A minibinder against a Bacteroidota PAS domain-containing protein

An arginine stood out on the target's sheet, a long, charged side chain beside a patch of hydrophobic ones. It belonged to a PAS domain-containing protein from Bacteroidota, and our subject is a 63-residue helical minibinder modelled against that surface. All structures and binding effects here were computed, not measured, and could be mistaken.

The target sequence: MQSKKTMANHSFDMLAESGEFMNLVLDNITSCVLLLDKDMRLQAFNNAIKTIFSNKTDEDLLYMLCGEAIGCAYQIEEAKDCGKTTKCCTCELRLAAFDSYLNNTTVYKQHIRRPFFNKHGEREMKDLQFSTRHFYFRKEKYIILIIDDITGKVTSPLPSE

The starting binder: MSKEEFAFRIVFFKQLIPNALGINEQHFPERYDEEDEEKVVEKYSEKDLIELSLELFYILNNQ

Computed backbone of the complex, before any changes:
């Protein structure tokens, strides 16, 4: 049995800088936090992207199209860039991200069910809950995307594919 | 940490937290320009970044 007082004091006292603490938080939450550019390419991400989406765990994801990075099955099966598959015009994630970028709208915890390939090359349906909004910094506009994997936690499942 | 990096982290976390909570758009700044970096450095400290990080941790781990 561990003493909570001892752990808490040492944890905060050992952090040298606020930047180290922020990185620790981002790498210890289960939510996937992504920063995307206008073309839906990854500018930043936390560790949860590779724990939720296992298709590309050994690859460098920086500047990859978001759908490609997370292993969207439609993108892989059709061998086309994310945005150019037959399923992309109705992709709620893509549409909400663009709406946030173009119209400064905020989407909160929207539920989608989509197929992804895992690290074993198996096609799996995932239930995801995502939030989007725009983000300005230094005259550039980005998209913040938060994704939670709620597979197995859904009480009113969406229809299959 | 550079002034630019500090400003980025403050602005990023301040915009990420309301989105994670589902707070309406009047809590989201519309935009920052380069002059906002100096305002951010003047207004916020490293303690504020730690506090924002803790707030985000609570929000995302209690959902």
């Amino acid at each position: 049995m561990q003493s909570k007082k001892t752990m808490a004091n040492h944890s905060f006292d050992m952090l040298a800088e606020s930047g180290e603490f922020m990185n620790l938080v981002l790498d210890n939450i289960t939510s996937c936090v992504l920063l995307l550019d206008k073309d839906m390419r990854l500018q930043a991400f936390n560790n949860a992207i590779k724990t939720i989406f296992s298709n590309k765990t050994d690859e460098d994801l920086l500047y990859m199209l978001c759908g490609e990075a997370i292993g969207c099955a439609y993108q892989i099966e059709e061998a086309k860039d994310c945005g150019k598959t037959t399923k992309c015009c109705t992709c709620e994630l893509r549409l909400a991200a663009f709406d946030s970028y173009l119209n400064n709208t905020t989407v909160y915890k929207q539920h989608i069910r989509r197929p992804f390939f895992n690290k074993h090359g198996e096609r799996e349906m995932k239930d995801l809950q995502f939030s989007t909004r725009h983000f300005y910094f230094r005259k550039e506009k980005y998209i913040i995307l938060i994704i939670d994997d709620i597979t197995g936690k859904v009480t009113s499942p969406l229809p299959s594919e | 940490m550079s002034k630019e990096e500090f400003a980025f982290r403050i602005v990023f976390f301040k915009q990420l937290i309301p989105n994670a909570l589902g707070i309406n758009e009047q809590h989201f700044p519309e935009r920052y320009d380069e002059e906002d970096e100096e305002k951010v450095v003047e207004k916020y400290s490293e303690k504020d970044l730690i506090e924002l990080s803790l707030e985000l941790f609570y929000i995302l781990n209690n959902q």

The binder's first helix laid F8, F12 and L16 across the sheet, around target V33, L35, F135 and I144, next to that arginine, R133. Its third helix followed target S18, F21, V25 and I29. Each round made two mutations in the baseline, meaning the best binder so far.

We began with L to M at position 16 and I to W at position 50, and the binder was predicted to hold the target more loosely. Binder L16 had rested on target V33 and I146, and I50 on target S18 and F21. The variant could not be placed reliably. Tryptophan may have been too bulky, but the two effects could not be separated.

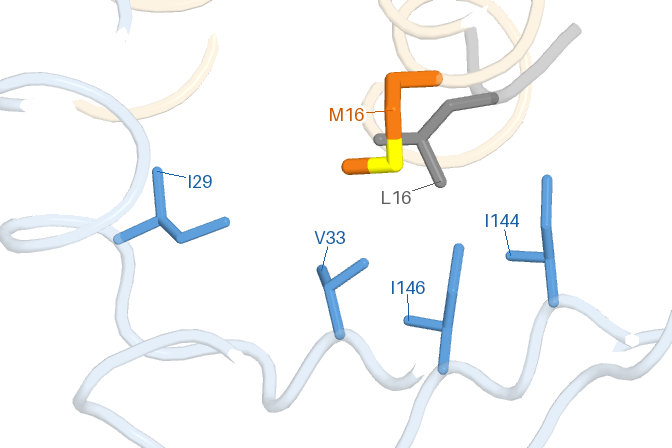
L to M at position 16, with the old side chain gray, the new one orange, and target I29, V33, I144 and I146 blue. Only one of the repeated predictions is pictured each time, with dashes for its possible hydrogen bonds; a bond that most other predictions lack is treated as absent in the text.

Next, A to R at position 7 and Q to M at position 63 likely made a poorer binder. The old residues had only grazed target F137 and K109, respectively, and no dependable pose emerged. Repulsion between the new arginine and target R138 was one possible cause.

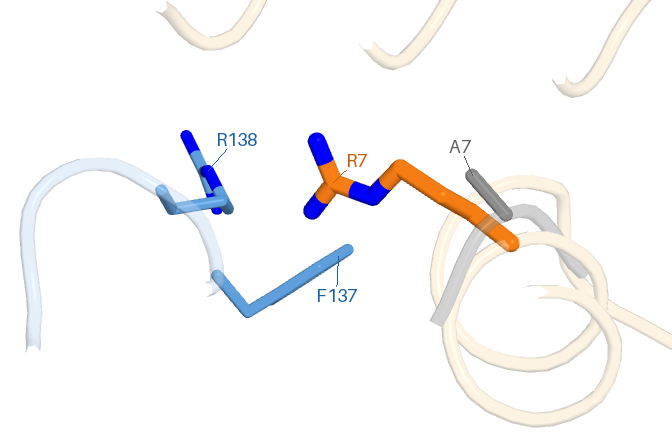
A to R at position 7, overlaid on the baseline pose near target F137 and R138.

With A to M at position 7 and F to Y at position 28, predicted affinity stayed about level, so we kept the starting design. Methionine settled against target F137, but binder E4 lost that contact, perhaps an even trade. Position 28 made no lasting contact either way.

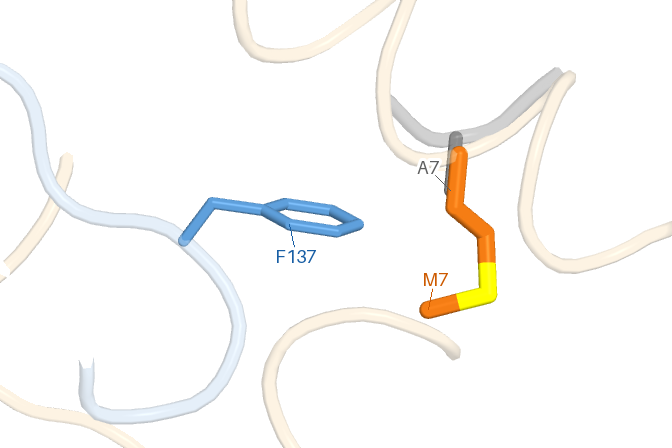
A to M at position 7, beside target F137.

For N to L at position 19 and N to D at position 24, predicted binding improved greatly, and this became the baseline. Binder N19 had touched target R133 and hydrogen-bonded to the T132 backbone. Leucine gave up that bond but nestled among target Y108, S131, T132, R133, I144 and I146. Binder D24 merely brushed target Y108, so hydrophobic burial at 19 seemed the likelier explanation, though it was not tested alone.

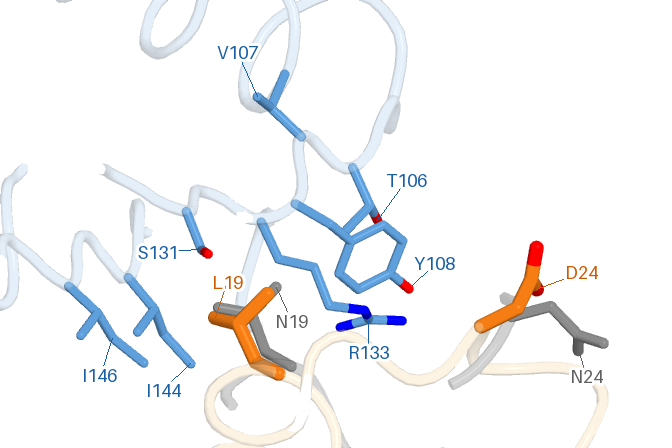
N to L at position 19 and N to D at position 24, with target Y108, S131, R133, I144 and I146.

After F to S at position 12 and Y to L at position 32, the binder was expected to bind far more loosely. Its F12 had covered target V33, L35, F135 and I144, while Y32 had leaned on target R133. No convincing pose remained, plausibly because a small, polar serine could not replace a ring in the middle of that patch.

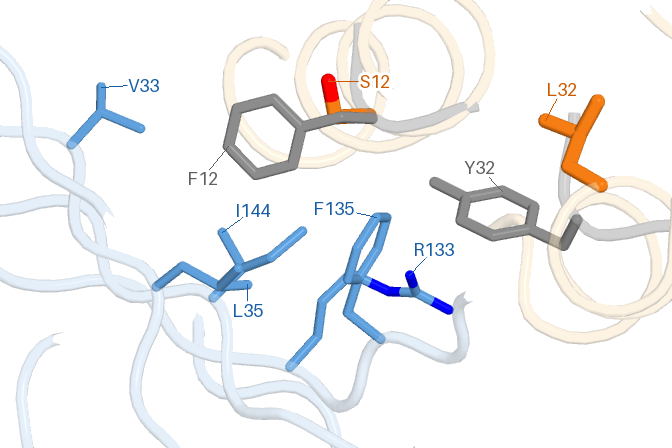
F to S at position 12 and Y to L at position 32, with target V33, L35, R133, F135 and I144.

E to F at position 25 and E to L at position 46 gave a binder predicted to be on par with the baseline. Position 25 exchanged a salt bridge with target R133 for packing against it, and arginine can accommodate either an acid or a ring. Position 46 still touched target S18. Neither mutation was kept.

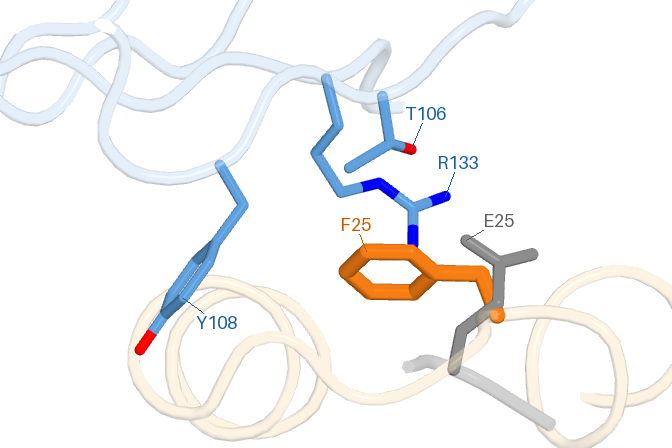
E to F at position 25, near target T106, Y108 and R133.

With R to Q at position 9 and G to S at position 22, computed affinity sank far below the baseline. Binder R9 had hydrogen-bonded to the backbone of target G19 and lain against M22, while binder G22 had skimmed target Y108. The variant had no trustworthy pose. Glutamine may have packed poorly, or the loop may have needed glycine's flexibility.

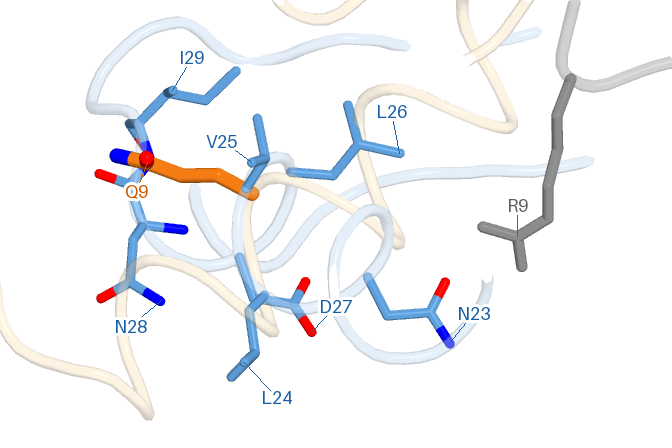
R to Q at position 9, overlaid on the baseline pose, with target N23 through I29.

For F to I at position 13 and Q to N at position 15, modelled binding improved, and both were carried forward. Isoleucine kept target M22 but released L26, and asparagine kept target F135 but lost the hydrogen bond to R133. Meanwhile, binder F12 and S53 reached target M22, and binder V11 reached target F137. Smaller side chains may have let their neighbours settle closer.

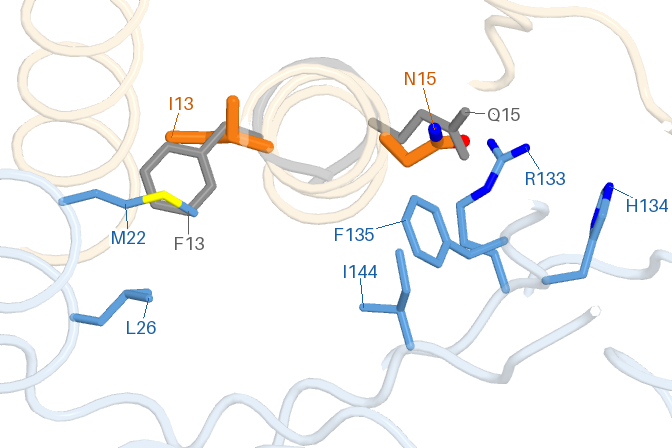
F to I at position 13 and Q to N at position 15, with target M22, L26, R133 and F135.

Given E to R at position 34 and E to K at position 46, the binder was predicted to bind much like the baseline, which stayed. Position 34 replaced a salt bridge to target R138 with a nearby like charge, and position 46 remained on target S18. Solvent exposure may have softened the charge reversals.

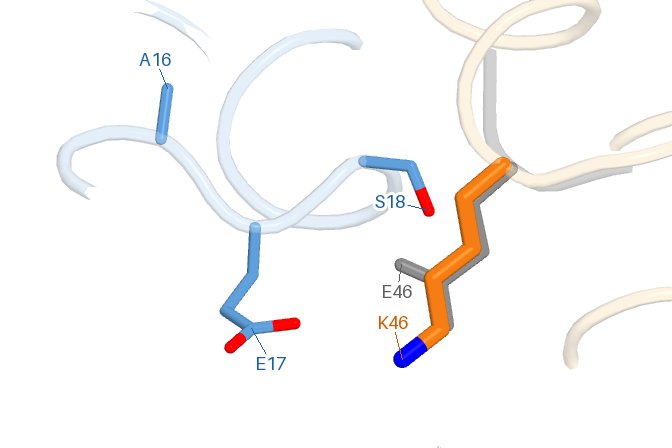
E to K at position 46, near target A16, E17 and S18.

A to V at position 20 and L to Q at position 60 likely made a far poorer binder. Binder A20 had lightly touched target Y108 and I146, and L60 had covered target I29 and S31. Neither replacement held a steady contact, and the pose shifted. Crowding at 20 or the loss of a hydrophobic anchor at 60 could have been responsible.

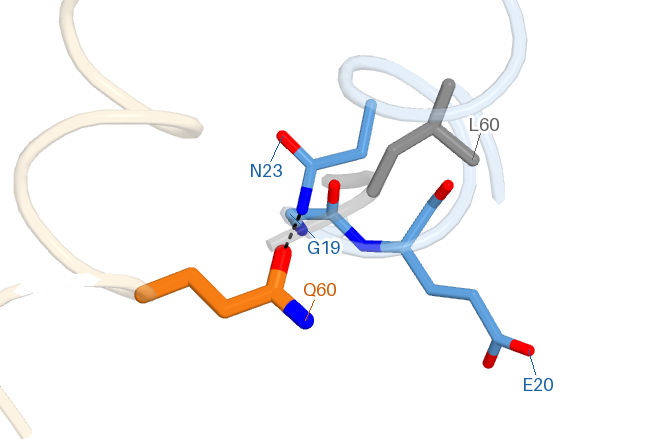
L to Q at position 60, with the old binder overlaid on the new pose and target G19, E20 and N23 drawn.

Following L to H at position 21 and Q to F at position 26, modelled affinity stayed about level, and the baseline remained. Position 21, on the first helix, swapped a faint contact with target Y108 for one with K109. In the loop, binder Q26 had only brushed target R133, whereas phenylalanine lay against it. A ring can suit arginine's flat end, but this contact apparently added little.

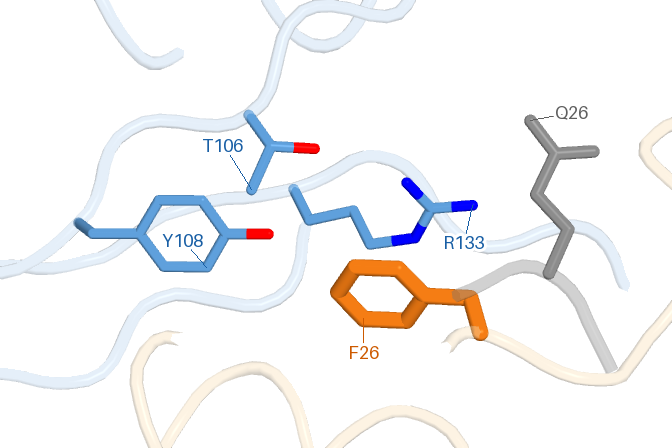
Q to F at position 26, near target T106, Y108 and R133.

With I to W at position 50 and S to F at position 53, expected affinity fell below the baseline. Position 50 lost target S18 and F21, while position 53 left target F21 and M22, keeping V25 and adding L26. The binder moved, suggesting that the closely packed helices lacked room for these rings.

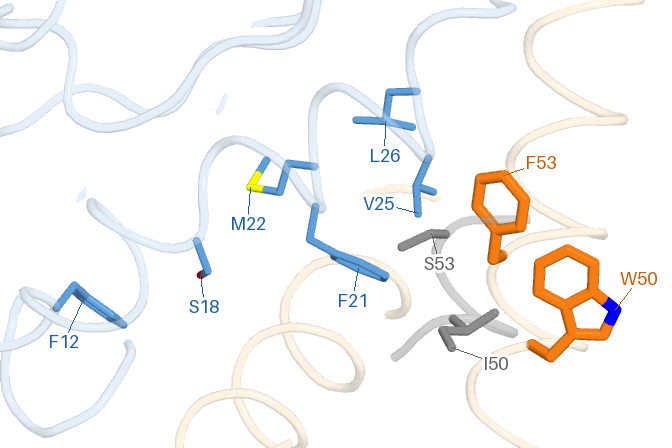
I to W at position 50 and S to F at position 53, with target S18, F21, M22, V25 and L26.

For P to F at position 18 and H to P at position 27, predicted binding improved, giving a new baseline. Both positions went from no stable contact to grazing target R133, and the backbone of binder I23 gained a hydrogen bond to that arginine. Removing proline from a helix and adding one to a loop may have steadied the local shape.

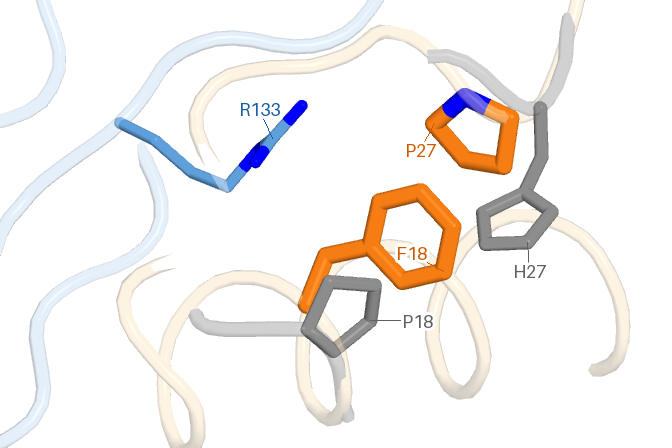
P to F at position 18 and H to P at position 27, around target R133.

After R to L at position 9 and E to D at position 37, the binder was computed to hold about as tightly, and the baseline stood. Leucine lost the hydrogen bonds to target G19 and N23 but stayed against M22, so those bonds appeared dispensable. Aspartate preserved the salt bridge to target R138.

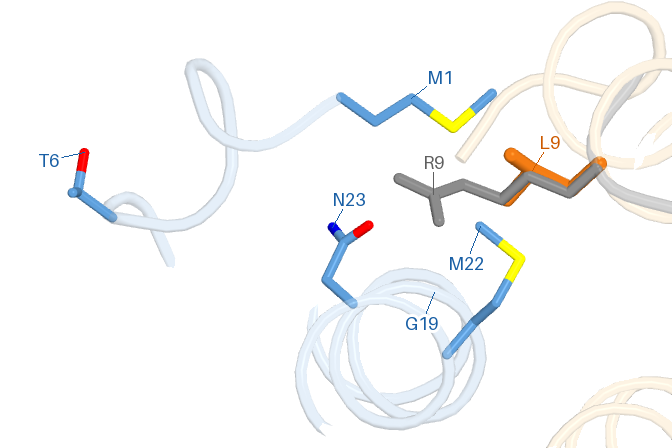
R to L at position 9, with target G19, M22 and N23.

E to A at position 4 and L to M at position 49 likely left the binder on par with the baseline, and were not kept. Alanine surrendered a salt bridge to target R138 and most of the contact with F137. Methionine retained target S18 and added M22, possibly compensating.

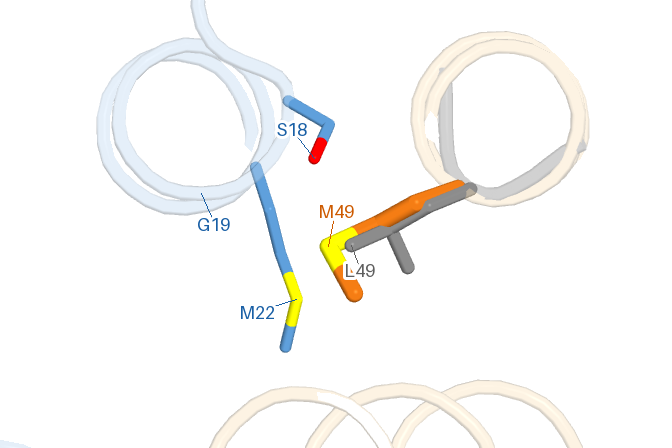
L to M at position 49, near target S18, G19 and M22.

With S to R at position 2 and L to M at position 16, predicted affinity stayed about level. Arginine scarcely reached target S11. Methionine kept target V33 and traded I146 for L26 and I144. Its tolerance here pointed toward tryptophan as the trouble in the first round, although the baseline had since changed.

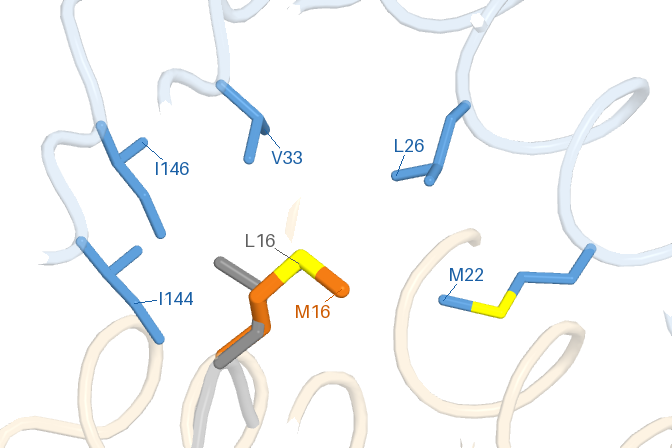
L to M at position 16, with target L26, V33, I144 and I146.

The best design therefore carried I13, N15, F18, L19, D24 and P27, and was predicted to bind far better than the start: MSKEEFAFRIVFIKNLIFLALGIDEQPFPERYDEEDEEKVVEKYSEKDLIELSLELFYILNNQ

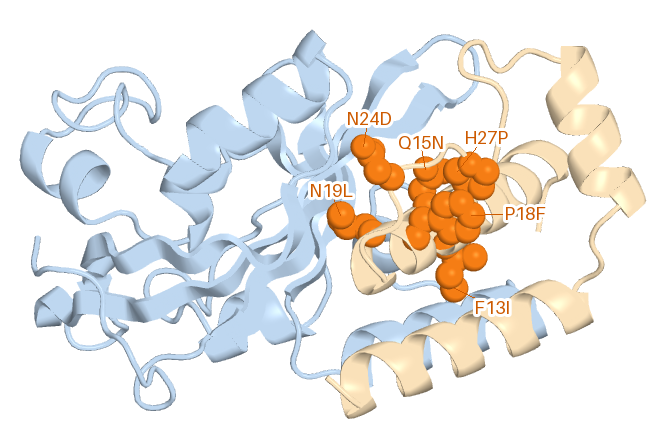
The final complex, with the target pale blue, the binder pale orange, and side chains that differ from the start as orange spheres.

So what did this target want? The predictions favored a hydrophobic face on the binder's first helix, with aromatic F8 and F12, leucine or methionine at 16, and leucine at 19 reaching target I144 and I146. They favored modest side chains at binder positions 13 and 15, and a loop offering backbone hydrogen bonds to target R133. Along the third helix, they preferred compact residues at 50 and 53 and retained hydrophobic F57 and L60, while peripheral charges mattered little.

Since mutations came in pairs, the cautions remained inferences. The predictions argued against polar replacements at binder positions 12 and 60, large rings at 50 and 53, arginine at 7, and enlarging A20 or G22.